# Tuning a nanobody against a Brachyspira Nudix hydrolase

The target is a putative Nudix hydrolase from Brachyspira: MAFSDNERMIFGKGVGCVVIKDGKVLLGRHNYGRGKGLLIIPGGFINEGELPAEAAEREVLEETNVKVKTKEIVSMRFTENDWYLMFRAEYISGEAKVNDSENSEVIWLDVEEALNKKDVPPLSKEAIKSCLKFINSENKYAMSIKEDYDASRELGSYAYYD

The starting nanobody, numbered sequentially rather than by an antibody scheme: QVQLVETGGGLVQPGGSLRLSCAASGFTSSKGAAGWARQVPGKGLEWVSRISYKGSTIYQDSVKGRFTISRDNAKSTVYLQMNSLKPEDTAVYYCAKLEMAAGPPEILWGQGTQVTVSS

Folding the sequences together gives this model.
């Protein structure tokens, strides 16, 4: 059944964080939806008035009790229904634990184990791989926030990455 | 498989009111945008209204001022208050919710509820 020309009123802006600490990656086991039972990088949708990095940091804290600082955008996924930005994020503080009602488990999992684990879905594995490619590359190429970008042009709040 | 279930449809006279409710048959995330679409007889689906997780709303021009979308995130429920109903509002109304998925994201759809505005 086909929609009218204005059919895309619902669209998602998603973010997630690959957080690697001491060779382990932070994952949450979802207890809802099509991802129920799967270990997934922490993330969620951007709220009104948030920048992507703010949303990503908020989602990690809300889900896992871990405070992080986002660094680079290491990958992006686009579909007809959403955009999904994946950040590398650095651990700041907090003991990982289930911290919301949407996860049944929060763990630090060995990175190699995560990449081979059946219940880590492809999207999470690809995000981890993109993060490792950045970490292990000589050139260290990834999009980082441009701290000296002048935002005075009055387009609202935004962050610029290059 | 999770499905959305609409209630509150029915037959109402022009100028009347109905309140539609939308709940999930299983557990879903409360954090996605949600909305209502309708199937008008002889036409395709059209979006009626959208509400973000934080409550920001968008309405089709033909229903602005008459319809109000709302949500209760604690109950994972979405509502559509329809006032000043007109015969042209006659349609099957579908609830929709964006679900963040482990793979491709998807819009979850309900089965629909009939709204008939007729004297």

All structures and effects on binding described here are computed predictions, not measurements.

## 1. Ala33→Pro

According to the prediction, Ala33→Pro makes the binder better at holding the target, and this variant becomes the incumbent. In CDR1, alanine grazes target Ile10, while proline also brushes target Phe11. Elsewhere, new contacts include a backbone hydrogen bond from binder Pro105 to target Arg34. Since proline itself touches so little, it may help by stiffening the loop.

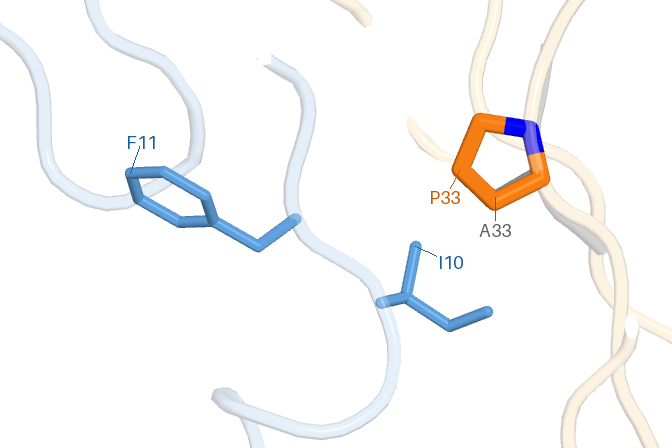
Ala33→Pro beside target Ile10 and Phe11, with the old side chain gray, the new one orange and target residues blue. Dashes in these pictures mark polar contacts in a single prediction; a bond that most other predictions lack is treated as absent in the text.

## 2. Ala101→Val

Once Ala101→Val is in the sequence, predicted affinity is lower, so alanine stays. Both side chains rest on target Arg34, but binder Pro105 loses its hydrogen bond to that arginine. The branched valine may nudge CDR3 out of position.

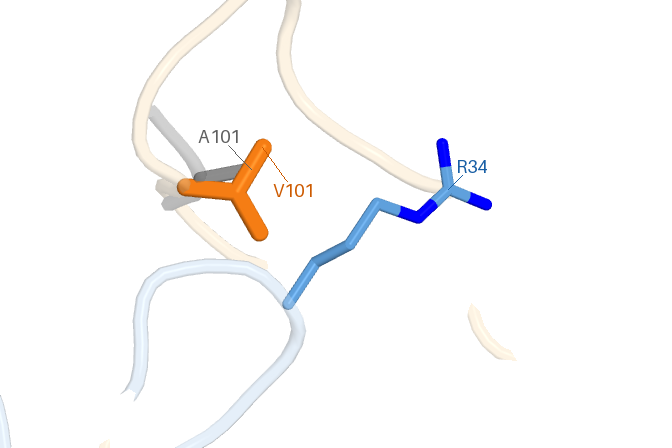
Ala101→Val beside target Arg34.

## 3. Lys31→Ser

The computed affinity with Lys31→Ser trails that of the incumbent. This CDR1 lysine forms salt bridges with target Glu59 and Glu62 and lies against target Glu102. Serine only skims target Phe45, which suggests that the acidic patch rewards a long, positive side chain.

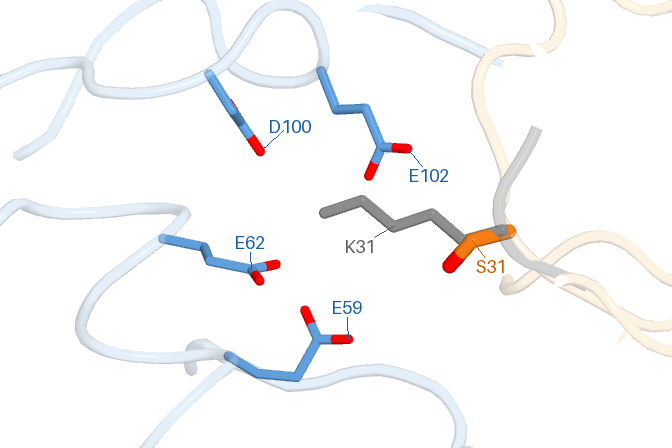
Lys31→Ser with target Glu59, Glu62, Asp100 and Glu102.

## 4. Gly32→Gln + Ile58→Phe + Pro105→Arg

With Gly32→Gln + Ile58→Phe + Pro105→Arg in place, the binder is predicted to bind far worse. In the incumbent, Gly32 and Ile58 lightly touch target Phe45 and Met9, respectively, and Pro105 sits against target Asn81 and Asp82. The variant cannot be placed reliably, so contacts cannot tell us which swap is responsible.

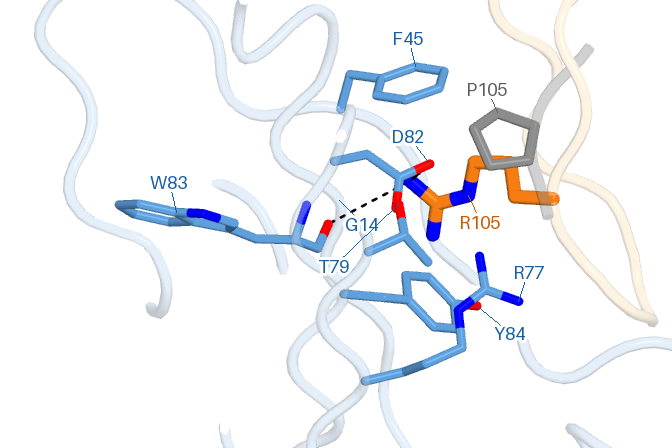
Pro105→Arg with target Phe45, Arg77, Asp82 and Tyr84.

## 5. Ile58→Val

The modelled consequence of Ile58→Val is that binding roughly holds, and the incumbent stays. The shorter valine gives up a faint CDR2 contact with target Met9, while binder Ser56 gains a hydrogen bond to target Glu48. Isoleucine's extra carbon seems to matter little here.

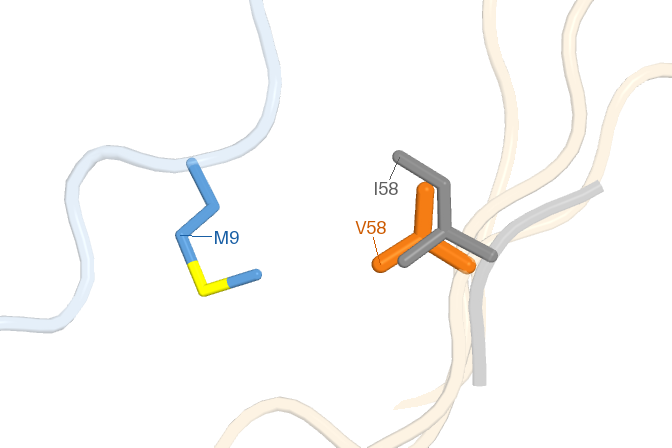
Ile58→Val near target Met9.

## 6. Ser52→Asp + Glu99→Ser

For Ser52→Asp + Glu99→Ser, the model expects binding to fall, and neither swap is kept. Binder Ser52 hydrogen-bonds to target Glu48; aspartate bonds to that residue's backbone but brings like charges close. In CDR3, serine loses the glutamate's contact with target Tyr32. Either change could explain the decline.

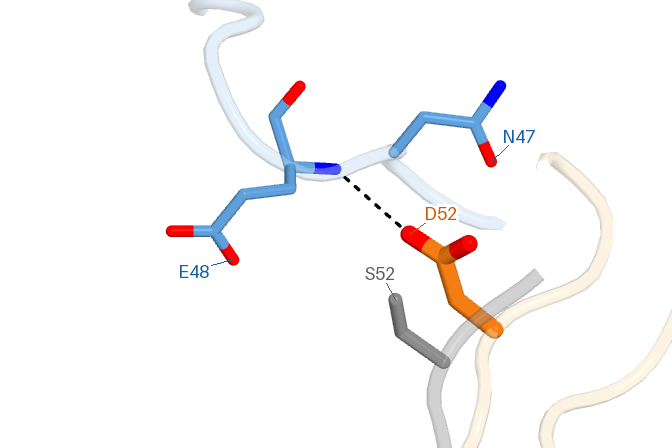
Ser52→Asp beside target Asn47 and Glu48.

## 7. Lys54→Leu + Met100→Leu + Pro105→Phe

According to the prediction, Lys54→Leu + Met100→Leu + Pro105→Phe strengthens the binder's hold, and all three swaps enter the incumbent. Binder Leu54 keeps lysine's contacts with target Asn47 and Glu48. Binder Leu100 stays on target Gly44 and Phe45, trading Tyr84 for Tyr32.

The largest change in contacts is at binder Phe105, which lies against target Gly14, Phe45, Asp82 and Tyr84 while its backbone hydrogen-bonds to Asn81 and Asp82. A phenyl ring plausibly suits this partly aromatic surface, although the variant does not isolate its contribution.

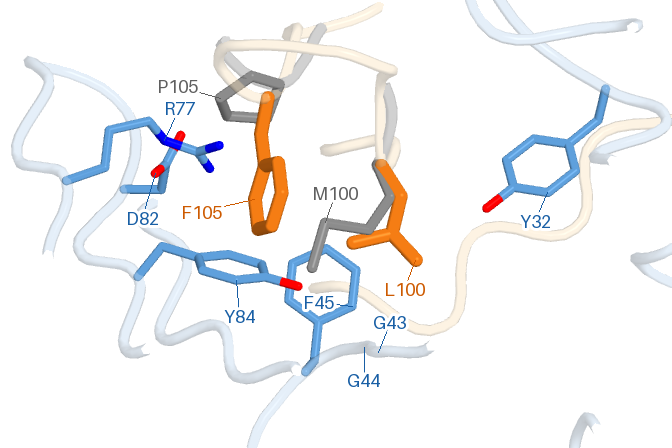
Pro105→Phe and Met100→Leu with target Tyr32, Gly44, Phe45, Asp82 and Tyr84.

## 8. Glu106→Ser

Once Glu106→Ser is in the sequence, affinity is expected to be lower, so glutamate stays. It lies along target Arg34 and forms a salt bridge with it. The short, neutral serine finds no lasting partner, and CDR3 probably loses an anchor.

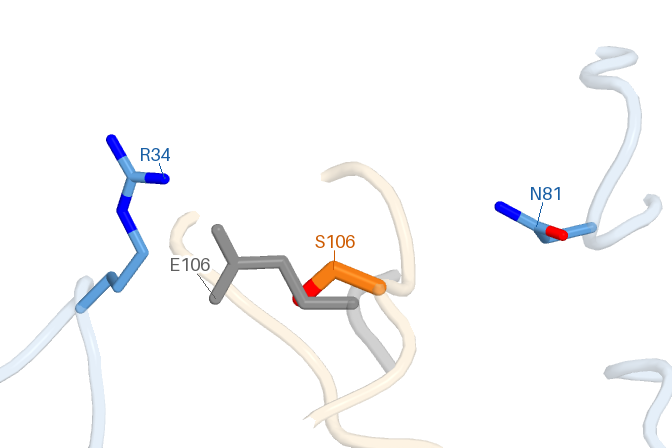
Glu106→Ser with target Arg34 and Asn81.

## 9. Gly35→Arg

The predicted affinity with Gly35→Arg falls short of the incumbent's. Glycine hardly reaches target Ile10, whereas arginine contacts target Met9 and Ile10 and hydrogen-bonds to the Met9 backbone. However, binder Arg50 loses both of those target residues and binder Trp47 loses Ile10. The newcomer appears to displace useful neighbors.

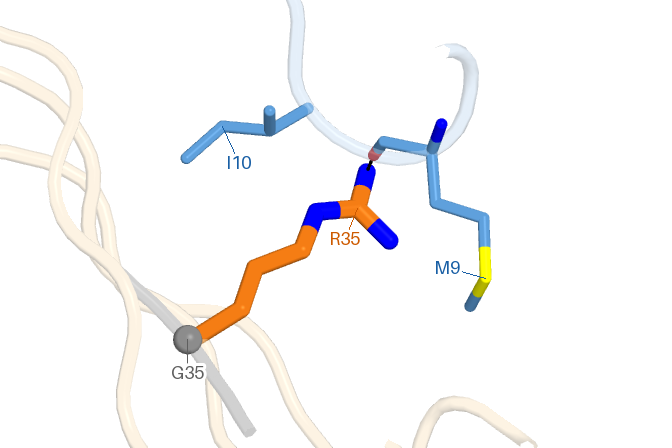
Gly35→Arg beside target Met9 and Ile10.

## 10. Phe105→Tyr

With Phe105→Tyr in place, modelled binding is far worse, and phenylalanine stays. Tyrosine touches target Asn81 and Asp82 but loses the backbone hydrogen bonds to them, along with the contacts to target Gly14, Phe45 and Tyr84. The only addition is a hydroxyl, so the site probably lacks either room or a polar partner for it.

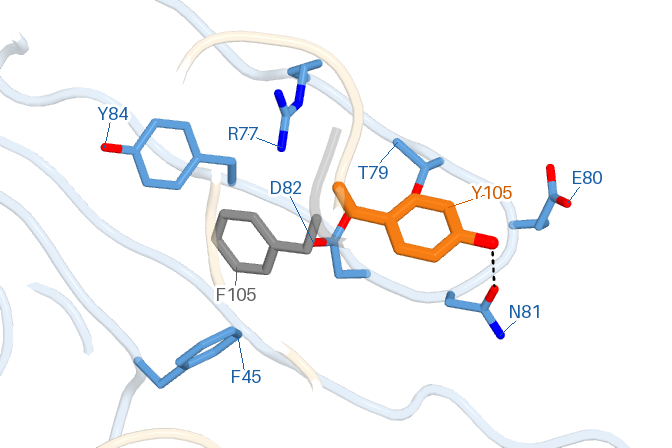
Phe105→Tyr with target Phe45, Asn81, Asp82 and Tyr84.

## 11. Pro33→Ala + Leu100→Met + Phe105→Pro

The computed consequence of Pro33→Ala + Leu100→Met + Phe105→Pro is that binding worsens, so these returns to the starting residues are dropped. Alanine loses target Phe45, methionine trades target Tyr32 for Tyr84, and binder Pro105 reaches only target Phe45 and Asp82. Reduced coverage of this aromatic surface is a likely cause.

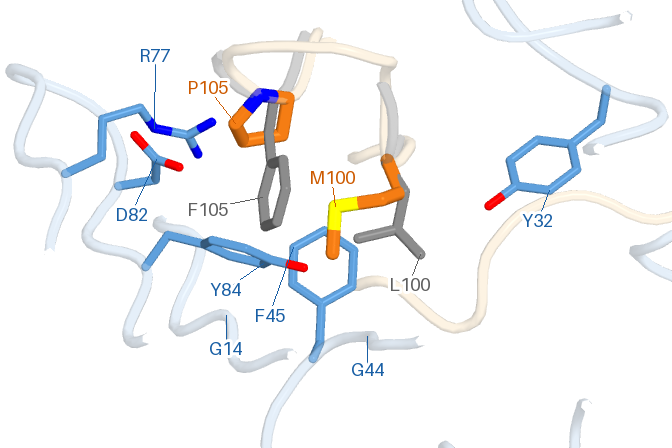
Phe105→Pro and Leu100→Met with target Tyr32, Phe45, Asp82 and Tyr84.

## 12. Pro33→Ser

For Pro33→Ser, the model expects binding to fall. The incumbent's proline now rests on target Phe45, while serine merely grazes target Ile10. Proline has outperformed both alanine and serine, consistent with a benefit from its rigid, nonpolar ring.

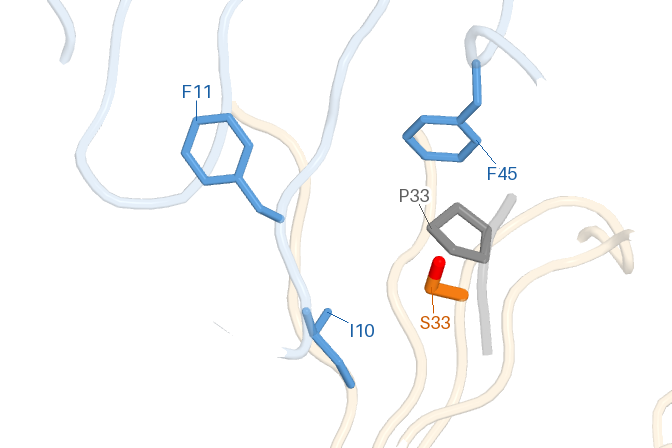
Pro33→Ser with target Ile10, Phe11 and Phe45.

## 13. Ser29→Val + Ser52→Arg + Ser56→Lys

According to the prediction, Ser29→Val + Ser52→Arg + Ser56→Lys makes the binder far worse at holding the target. In the incumbent, Ser29 touches target Tyr32, while Ser52 and the Ser56 backbone hydrogen-bond to target Glu48. Positive charges might seem suited to a glutamate, but these long side chains may not fit. With no dependable pose for the variant, that remains a guess.

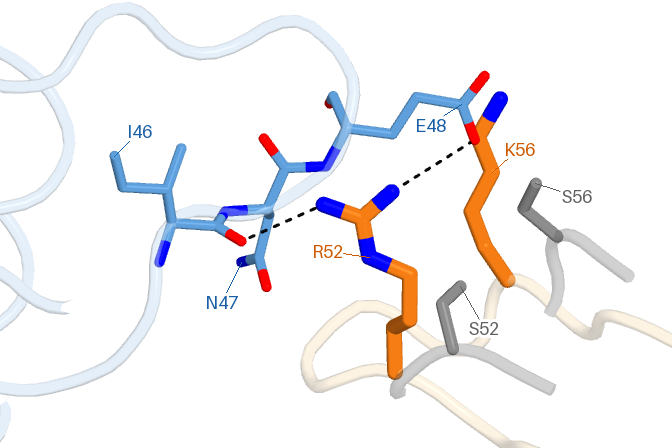
Ser52→Arg and Ser56→Lys with target Ile46, Asn47 and Glu48.

## 14. Ser52→His + Ile107→Asn

Once Ser52→His + Ile107→Asn is in the sequence, predicted affinity is much lower than the incumbent's. Histidine loses serine's hydrogen bond to target Glu48, and asparagine gives up isoleucine's contacts with target Ile10 and Asn81. Extra salt bridges from binder Lys31 apparently cannot compensate.

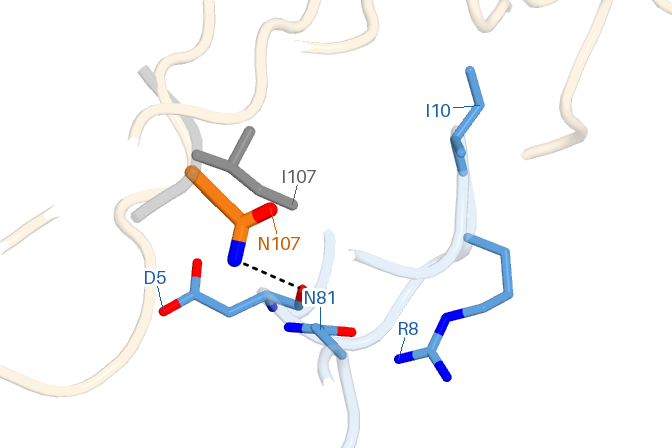
Ile107→Asn with target Asp5, Arg8, Ile10 and Asn81.

## 15. Leu98→Ile + Leu100→Gly

The modelled affinity with Leu98→Ile + Leu100→Gly trails the incumbent's by a wide margin. Isoleucine preserves the contacts with target Ile10, Phe11 and Phe45. Glycine makes a backbone hydrogen bond to target Tyr32 but has no side chain to cover target Gly44 and Phe45. That makes it the likelier cause, though neither swap is tested alone.

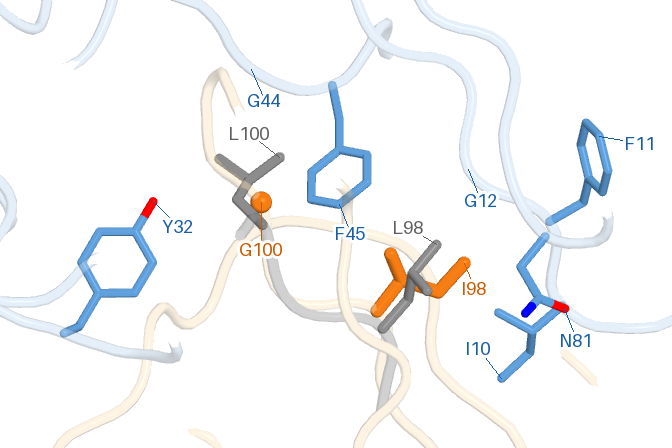
Leu98→Ile and Leu100→Gly with target Ile10, Phe11, Tyr32, Gly44 and Phe45.

## 16. Lys31→Ala + Gly35→Met + Gly103→Tyr

With Lys31→Ala + Gly35→Met + Gly103→Tyr in place, the binder is expected to bind far worse than the incumbent, and no trustworthy pose emerges. Alanine cannot form lysine's salt bridge to target Glu62. The other swaps add bulk near target Ile10 and where the binder backbone hydrogen-bonds to target Arg77, so crowding may also contribute.

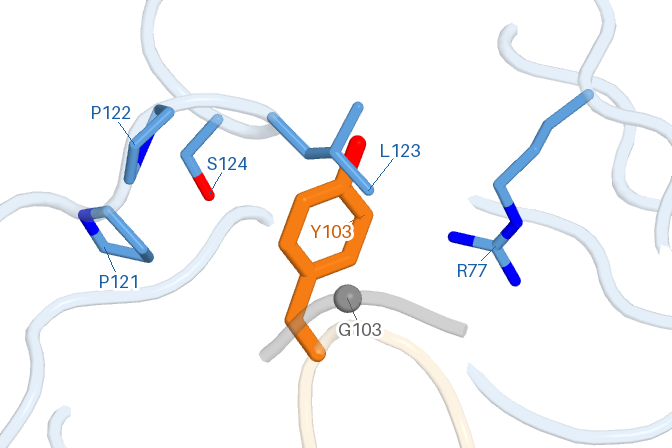
Gly103→Tyr, laid onto the earlier design's pose, with target Arg77, Pro121, Pro122 and Leu123.

## 17. Gly32→Val + Ser52→Arg + Gly55→Lys

The predicted consequence of Gly32→Val + Ser52→Arg + Gly55→Lys is that binding worsens sharply. The incumbent's Gly32 just reaches target Phe45, while its Ser52 bonds to target Glu48 and its Gly55 brushes the same residue. All three positions grow and may crowd the interface, but the variant's placement is too uncertain to tell.

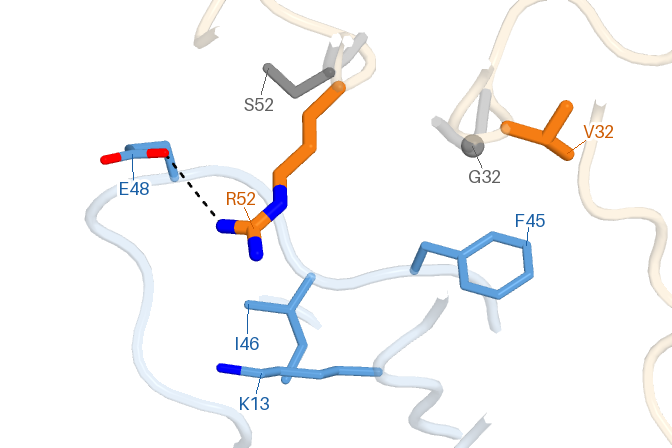
Ser52→Arg and Gly32→Val with target Lys13, Phe45, Ile46 and Glu48.

## 18. Ile58→Leu + Pro104→Leu

For Ile58→Leu + Pro104→Leu, the model expects binding to rise, and both swaps join the incumbent. Binder Leu58 keeps the contact with target Met9. In CDR3, Pro104 touches target Thr79, whereas leucine reaches target Arg34 and Leu123. Binder Leu100 also settles against target Tyr84 and exchanges its packing on target Tyr32 for a backbone hydrogen bond. Better nonpolar packing around CDR3 is a plausible reason, though the two swaps cannot be separated.

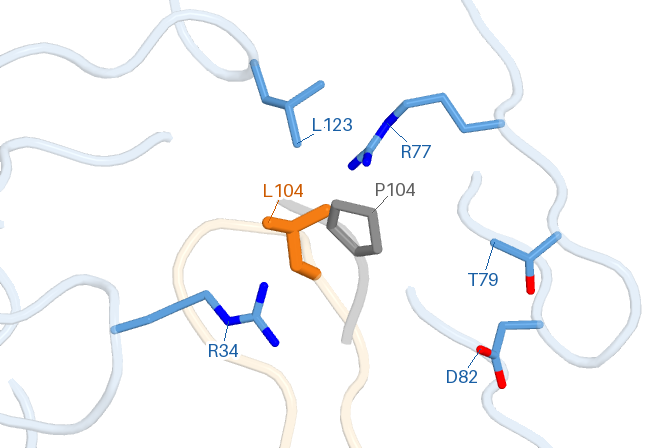
Pro104→Leu with target Arg34, Thr79 and Leu123.

## What the target wants from a binder

The best design is variant 18, carrying Ala33→Pro + Lys54→Leu + Ile58→Leu + Met100→Leu + Pro104→Leu + Pro105→Phe. It is predicted to bind far better than the start, with a confidently modelled interface.

Its sequence: QVQLVETGGGLVQPGGSLRLSCAASGFTSSKGPAGWARQVPGKGLEWVSRISYLGSTLYQDSVKGRFTISRDNAKSTVYLQMNSLKPEDTAVYYCAKLELAAGLFEILWGQGTQVTVSS

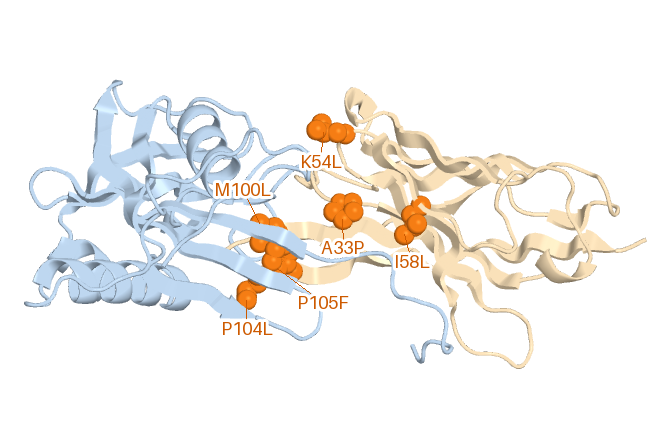
The final complex, with the target pale blue, the binder pale orange and side chains that differ from the start as orange spheres.

The predictions favor nonpolar coverage of target Phe45 and its surroundings by binder Pro33, Leu98, Leu100 and Phe105, with Leu104 extending to target Leu123 and Ile107 to target Ile10. Single swaps support proline at 33 and phenylalanine at 105 most directly. Binder framework residues Leu45, Trp47 and Trp109 hold the target's N-terminal stretch, though no variant tests them.

Around this core, the predictions favor a positive binder residue at 31 for target Glu62 and a negative one at 106 for target Arg34. A small hydrogen-bonding residue at 52 appears to suit target Glu48, although Ser52 is only ever replaced alongside other swaps.

They disfavor removing those salt bridges, adding a hydroxyl to binder Phe105, or putting arginine at 35 or valine at 101. Combined swaps also caution against stripping the nonpolar side chains at binder positions 100 and 107, or adding bulk at 32, 52, 55 and 103.